Engineer: The target is a UPF0033 domain-containing protein from Salinivibrio, possibly just one domain of it: MECQTLDLRAHVCPMALLLAKRAAASLRAGEQLVILLGDQGAKNDIPTYFTREGFTIAWLDTPASRLHVTKQ

The starting binder is a nanobody, numbered sequentially along its chain: QVQLVEYGGGSVQAGGYLRLSCVASGSTSSILYTGWYRQAPGKERELVASISSYGRTYYADSVKGRFTISRDNAKNTVYLQMNSLKPEDTAVYYCAALSRYSADGLYWGQGTQVTVSS

The two are predicted to dock like this:
Amino acid sequence: MECQTLDLRAHVCPMALLLAKRAAASLRAGEQLVILLGDQGAKNDIPTYFTREGFTIAWLDTPASRLHVTKQ
Amino acid sequence: QVQLVEYGGGSVQAGGYLRLSCVASGSTSSILYTGWYRQAPGKERELVASISSYGRTYYADSVKGRFTISRDNAKNTVYLQMNSLKPEDTAVYYCAALSRYSADGLYWGQGTQVTVSS
């Protein structure tokens, strides 16, 4: 299964979160998305949103900039 | 769904101040973010400031130190305090909200005109 990448480094919330939600809406169970984040607010809020919605998340790097999201 | 109505626009002299209000109704508990955007004639709509449901704020560089966004949860109202206004701040100001339940787009108010004369 190929992993899609969404580059949101130039975006802040609310637009960053809207775009992340939109991309995740197309995922089927088991599919994955990597989200590139730059804004500190987005780095706090986007993982929080996906956790609440039941996705599995992990940061792929240190310091955190690449968020891995998996649809259960 | 969420309905947004802006209040507080008007005309002021440069150096003056205005406070905009954005009153939300409907499914207001679903709001994750509220933001203020502005659009000047011939320009694209730009984000001015935003506030998350937990109080995290963002400001565009062009307004930092002059504008303050705040929220009154009891009134479902988000404010934009605009100080030290400049002619360059002249625009239609729009309130926008991101709902937990929508992936289609932001909810938008109708806009309120702010005019700053020198």

Analyst: Every structure and change in binding here is predicted computationally, and none is confirmed by measurement.

Engineer: The first round is Y33R, in the binder's CDR1. True or false: it should outperform the starting design.

Analyst: False, it is predicted to underperform, so the start remains the working design. The tyrosine packs against target C13, P14, L17 and D45 and hydrogen-bonds to D45. Arginine forms a salt bridge with D45 but leaves L17, and binder R56 loses its own bridge to D45. The new charge pair seems only to replace an existing one, at the cost of nonpolar contact.

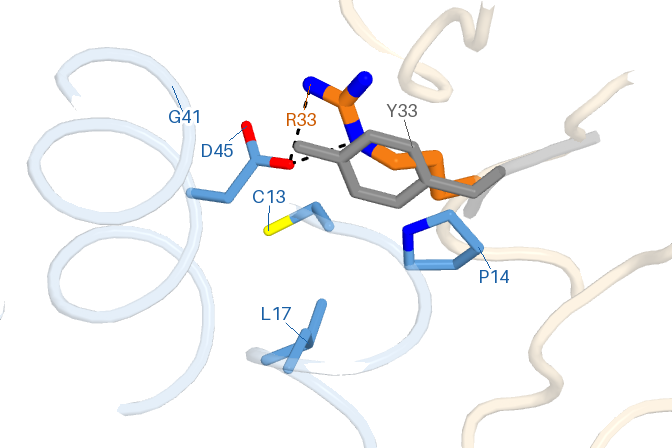
Y33R near target C13, P14, L17 and D45, with the old side chain gray, the new one orange and target residues blue. Here and below, any dashes link polar atoms that lie close in one sampled model; the text goes by what most predictions agree on, which may be fewer bonds.

Engineer: Which way does binding move with L98F, in CDR3?

Analyst: Sharply downward, by prediction. The leucine sits against target P14, L17, L18 and K21, along one helix. With phenylalanine, no reliable complex emerges, so there are no new contacts to examine. The rigid ring may be too bulky for that space.

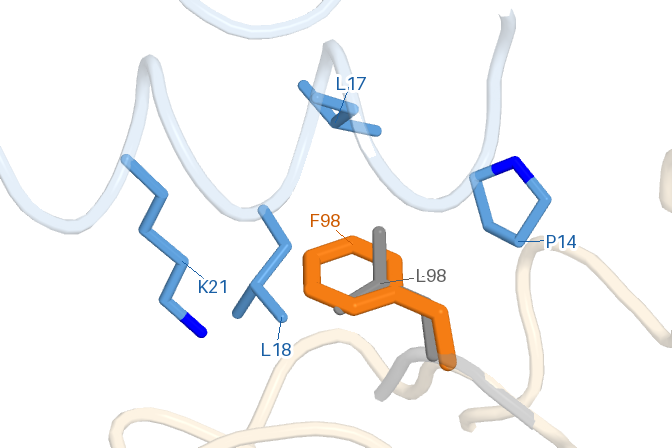
L98F beside target P14, L17, L18 and K21.

Engineer: Does R56L, in CDR2, improve the fit?

Analyst: No, predicted binding is far worse. The arginine lies along target G41 and N44 and forms a salt bridge with D45, whereas the leucine variant has no dependable binding pose. A branched, nonpolar side chain may suit this polar stretch poorly, though that doesn't establish a need for charge.

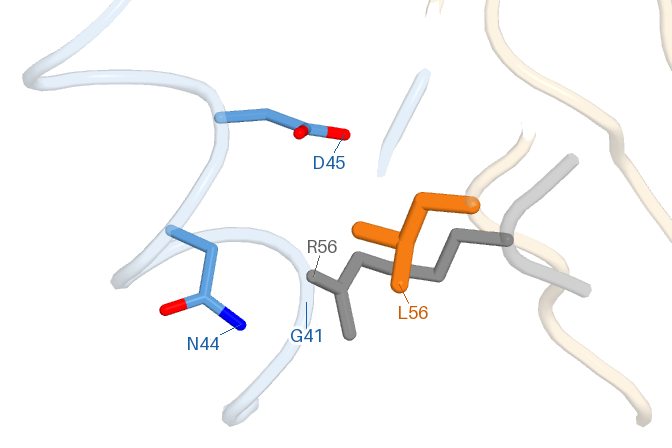
R56L beside target G41, N44 and D45.

Engineer: Does A103W, in CDR3, gain or lose affinity?

Analyst: It gains predicted affinity and becomes the working design. The alanine offers only a backbone hydrogen bond to target R22. Tryptophan preserves that bond and lays its ring against target K21 and A25. Lysine's stem and alanine's methyl group are both nonpolar, so covering them probably explains the gain.

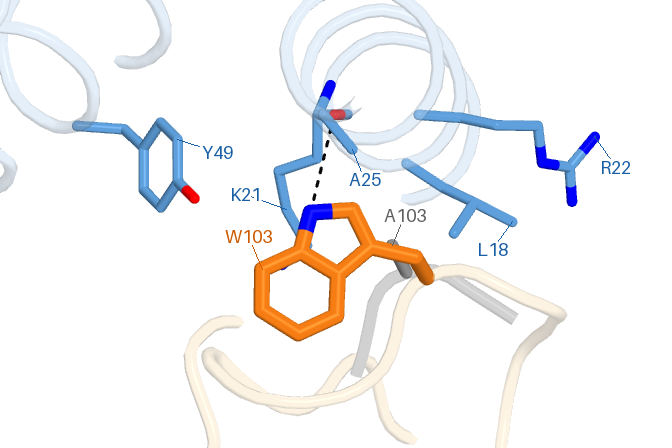
A103W with target K21, R22 and A25.

Engineer: How would you classify L98I, in CDR3: enhancing, neutral or detrimental?

Analyst: Detrimental, in the prediction. Isoleucine reaches the same target residues as leucine: P14, L17, L18 and K21. Elsewhere, binder Y37 picks up target P14, while binder Y54 loses target T48. That hints at a small shift in seating, but the contacts don't clearly explain the loss.

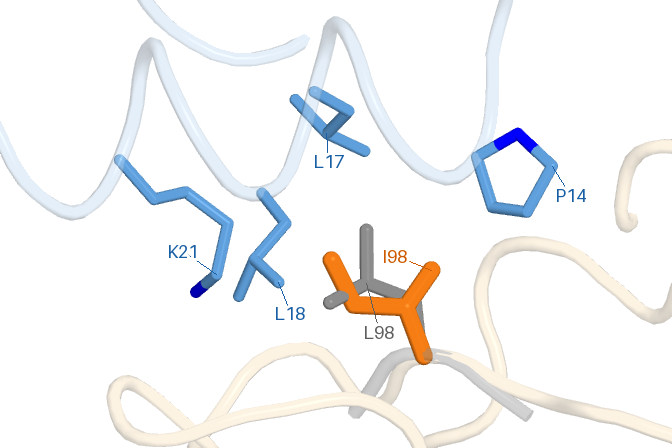
L98I against target P14, L17, L18 and K21.

Engineer: True or false: Y58I, in CDR2, should beat the working design.

Analyst: False, it is expected to bind far less well. The tyrosine rests on V12 in a target loop. Isoleucine touches target C13 instead, and binder framework residue L47 loses contact with target P14. The ring's reach and flat face may be what seats the binder against this loop.

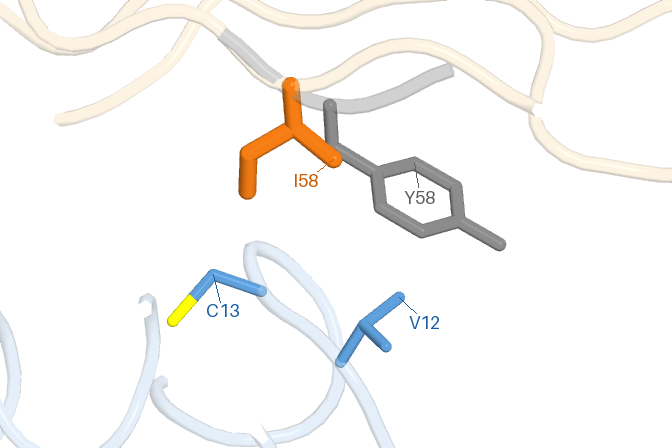
Y58I near target V12 and C13.

Engineer: In which direction does R56M, in CDR2, take binding?

Analyst: Neither, as predicted binding is about the same, and arginine stays. Methionine gives up the salt bridge to target D45 and the contact with G41, but packs against N44 and D45. The positive charge therefore looks dispensable. Methionine is flexible and unbranched, which may let it settle where leucine cannot.

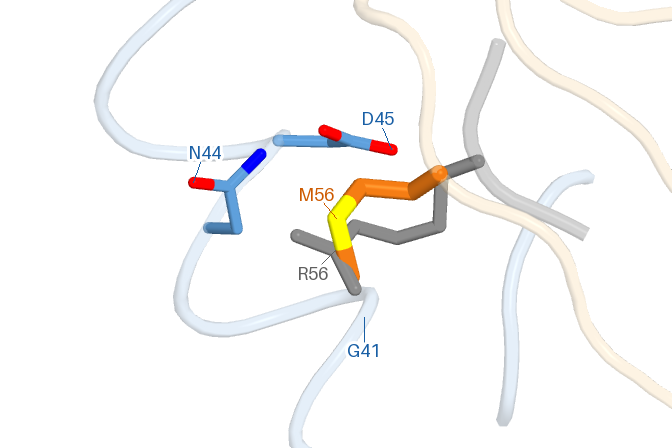
R56M beside target G41, N44 and D45.

Engineer: Does Y101W, in CDR3, make the interface more complementary?

Analyst: No, modelled binding is essentially unchanged, so tyrosine stays. Either ring only grazes target K21. Extra aromatic surface probably offers little when there is almost nothing to press it against.

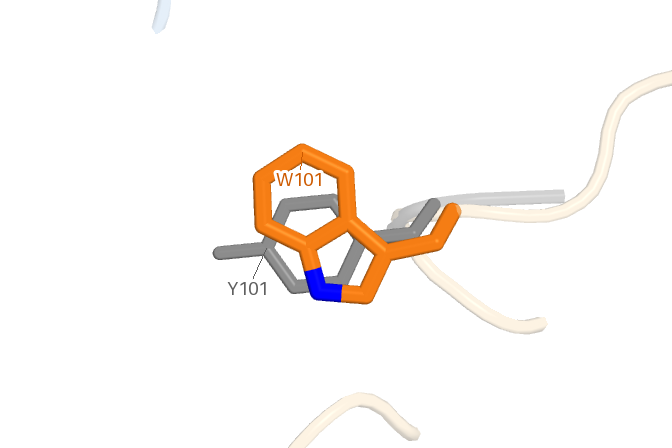
Y101W, with no target residue close enough to be drawn.

Engineer: Is affinity gained or lost with L106R, in CDR3?

Analyst: The prediction is a heavy loss. The leucine covers target P14 and L18, and the arginine variant cannot be placed on the target with confidence. Putting a charge against this nonpolar patch probably means shedding water with no polar partner to compensate.

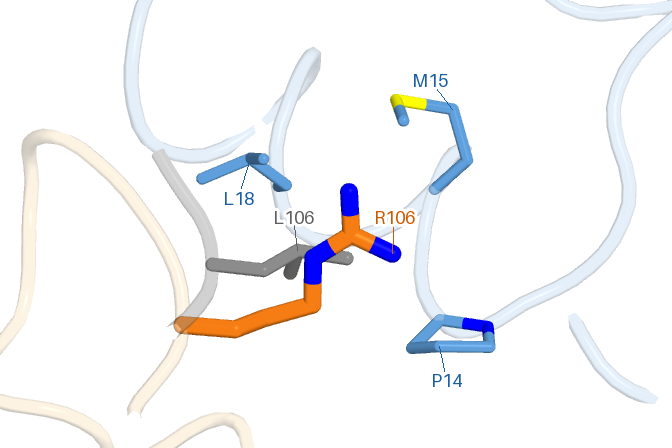
L106R near target P14, M15 and L18.

Engineer: And L106I at the same position: enhancing, neutral or detrimental?

Analyst: Strongly detrimental, as computed. Isoleucine holds on to target L18 but loses P14, and binder S102 loses its backbone hydrogen bond to target K21. Being hydrophobic is apparently not enough here. Isoleucine branches closer to the backbone than leucine, which may alter both its reach and the lie of the loop.

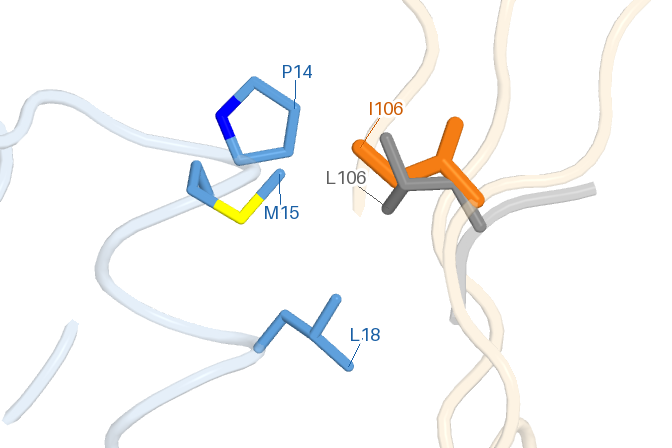
L106I near target P14, M15 and L18.

Engineer: True or false: L32F, in CDR1, should bind better than the working design.

Analyst: False, it is predicted to bind worse. The leucine packs against target Y49, and phenylalanine adds target L17. Binder W103 also gains packing on target R22, but binder L98 loses target K21. The ring may nudge its neighbors out of place, though the contacts leave the cause uncertain.

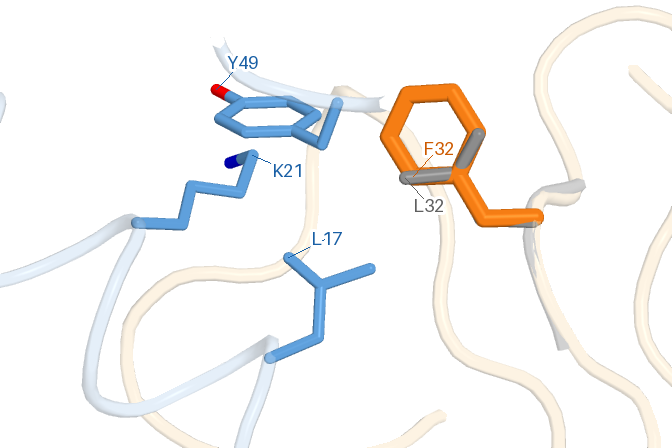
L32F with target L17, K21 and Y49.

Engineer: Which way does Y33I, in CDR1, move binding?

Analyst: Upward, by prediction, so it joins A103W in the working design. Isoleucine gives up tyrosine's contact and hydrogen bond with target D45 but retains C13, P14 and L17. Target P14 also gains binder framework residue Y37 as a partner while losing binder L98. A compact hydrophobic side chain seems to suit this patch, and unlike arginine it still reaches L17.

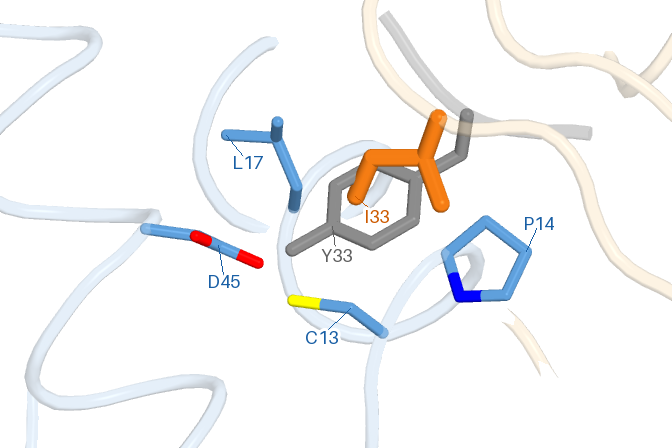
Y33I among target C13, P14, L17 and D45.

Engineer: Does L98V, in CDR3, improve complementarity?

Analyst: No, it is a predicted tie, and leucine stays. Valine keeps target L17, L18 and K21 and recovers P14. Binder I33 now touches target D45, binder Y54 hydrogen-bonds to target R52, and binder S99 makes a backbone bond to target K21, while binder L47 loses target P14. These additions bring no net benefit. The site seems to tolerate shrinking better than enlarging, although valine has I33 as a neighbor and the earlier variants had Y33.

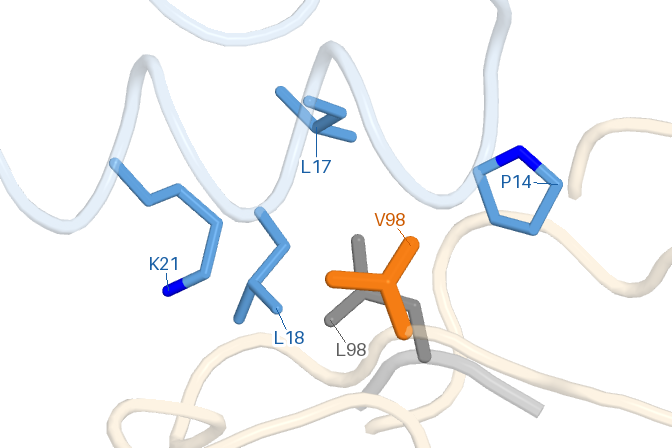
L98V against target P14, L17, L18 and K21.

Engineer: Does R100K, in CDR3, gain or lose affinity?

Analyst: It loses predicted affinity. Both residues make a backbone hydrogen bond to target K21, but only arginine forms a salt bridge with target E53. Binder S102 also loses its backbone bond to K21. Lysine carries the same charge, so arginine's longer reach and broader charged tip probably matter.

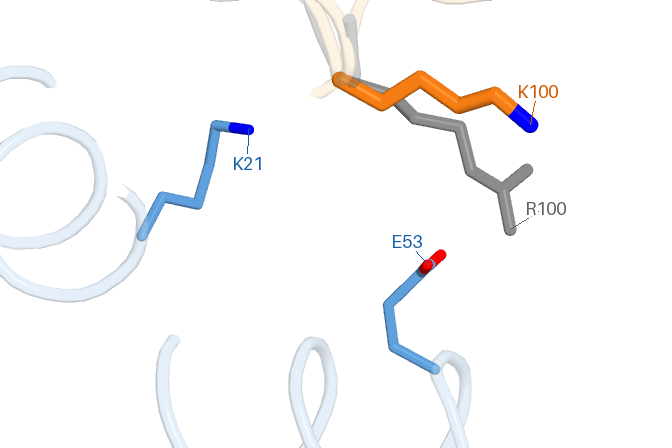
R100K with target K21 and E53.

Engineer: How would you classify R56H, in CDR2?

Analyst: Enhancing, in the prediction, and the working design takes it on. By now the arginine packs against target G41, N44 and D45 without a salt bridge. Histidine touches only G41, but hydrogen-bonds to its backbone. Glycine leaves its backbone accessible, and one well-placed bond from a compact ring may be worth more than a long, flexible chain's contacts.

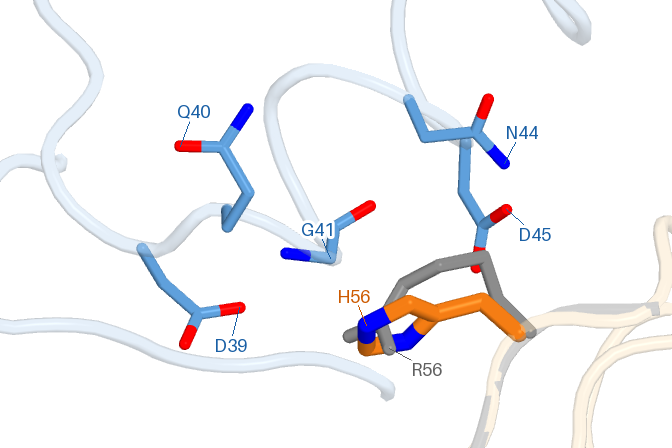
R56H near target G41, N44 and D45.

Engineer: True or false: I33T, in CDR1, should outperform the working design.

Analyst: False, it is predicted to fall far behind. Threonine keeps target C13 and P14 but no longer reaches L17, and binder Y54 loses target Y49. It is shorter than isoleucine and brings a hydroxyl to a nonpolar patch. Both unfavorable changes at this position lose L17, which suggests that contact matters.

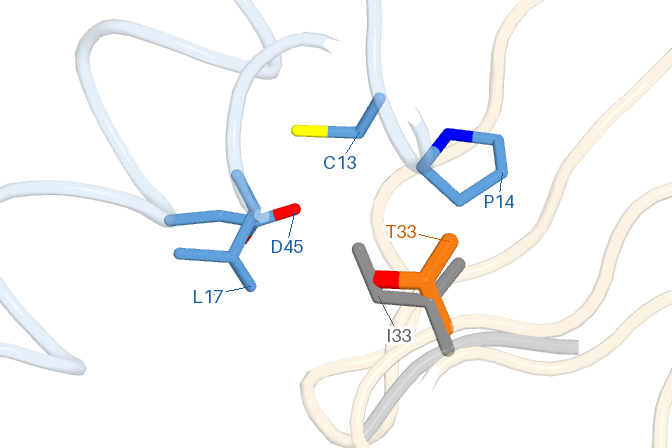
I33T among target C13, P14, L17 and D45.

Engineer: What direction does binding take with Y54K, in CDR2?

Analyst: Steeply downward, as modelled. The tyrosine spreads across target D45, T48, Y49 and R52, along one helix face. Lysine only brushes T48. A thin, flexible chain probably cannot replace that broad packing, and its charge may be unwelcome near target R52.

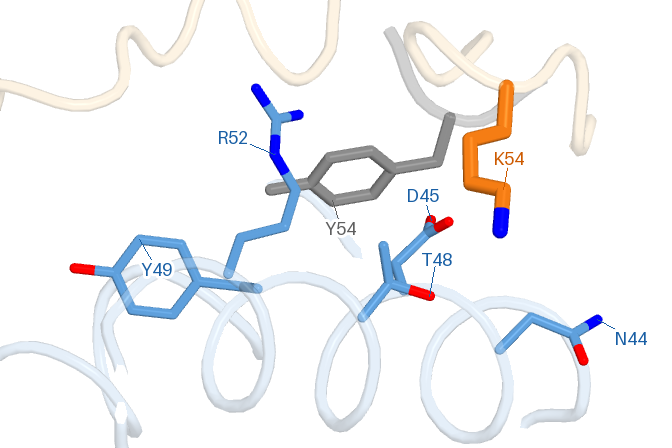
Y54K near target D45, T48, Y49 and R52.

Engineer: Does D104N, in CDR3, improve the fit?

Analyst: No, predicted binding is about the same, so aspartate stays. The hydrogen bond to target R22 involves the backbone and survives the change, and added packing between binder R100 and target E53 makes no evident difference. The negative charge appears to contribute little, even beside an arginine.

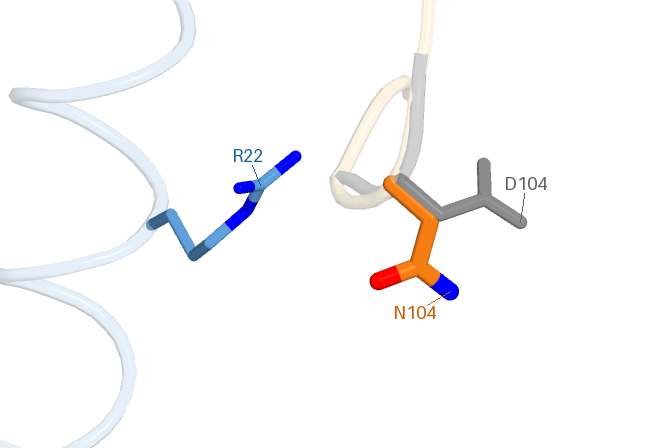
D104N beside target R22.

Engineer: Does Y54F, in CDR2, gain or lose affinity?

Analyst: Neither, predicted affinity is roughly conserved, and tyrosine stays. Phenylalanine covers the same target residues: D45, T48, Y49 and R52. Taken with the lysine result, this suggests that the ring does the work and the hydroxyl is optional.

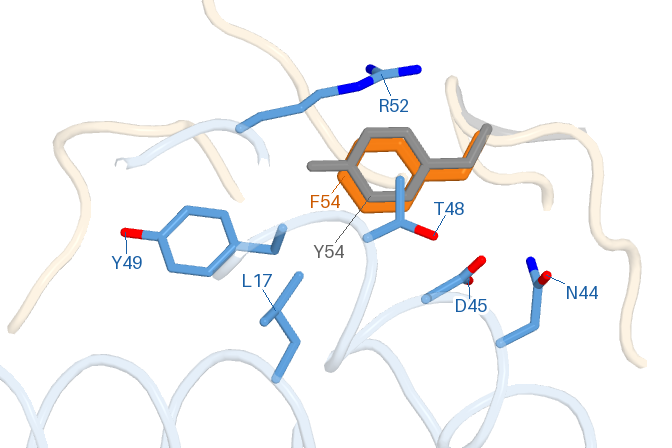
Y54F against target D45, T48, Y49 and R52.

Engineer: Which design comes out best overall?

Analyst: The one carrying Y33I+R56H+A103W. It is predicted to bind far better than the start, with a confidently modelled interface. Its sequence is: QVQLVEYGGGSVQAGGYLRLSCVASGSTSSILITGWYRQAPGKERELVASISSYGHTYYADSVKGRFTISRDNAKNTVYLQMNSLKPEDTAVYYCAALSRYSWDGLYWGQGTQVTVSS

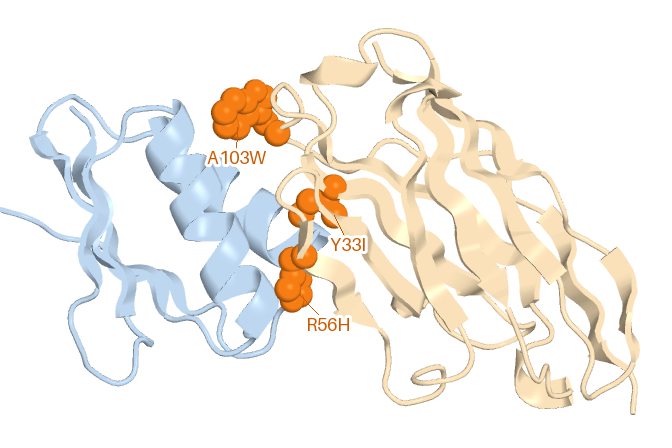
The final complex, with the target pale blue, the binder pale orange and the side chains that differ from the start as orange spheres.

Engineer: So what does this target want from a binder?

Analyst: The predictions favor closely fitted nonpolar side chains over the target's stretch from C13 to L18. On the binder, that means isoleucine at 33, leucine at 32 and 106, and leucine or valine at 98, with framework Y37 and L47 also meeting target P14.

Around that core, they favor aromatic rings with a surface to lie on: tyrosine at binder 58 on target V12, tyrosine or phenylalanine at 54 across the helix from D45 to R52, and tryptophan at 103 over K21 and A25. The preferred polar contacts are binder H56 to the backbone of target G41, binder R100 to target E53, and CDR3's backbone bonds to target K21 and R22.

They disfavor charged or small polar residues on the nonpolar patch, phenylalanine at binder 32 or 98, leucine at 56, and removing the ring at 54 or 58. Even conservative changes call for care, since isoleucine at 98 or 106 and lysine at 100 all weaken predicted binding.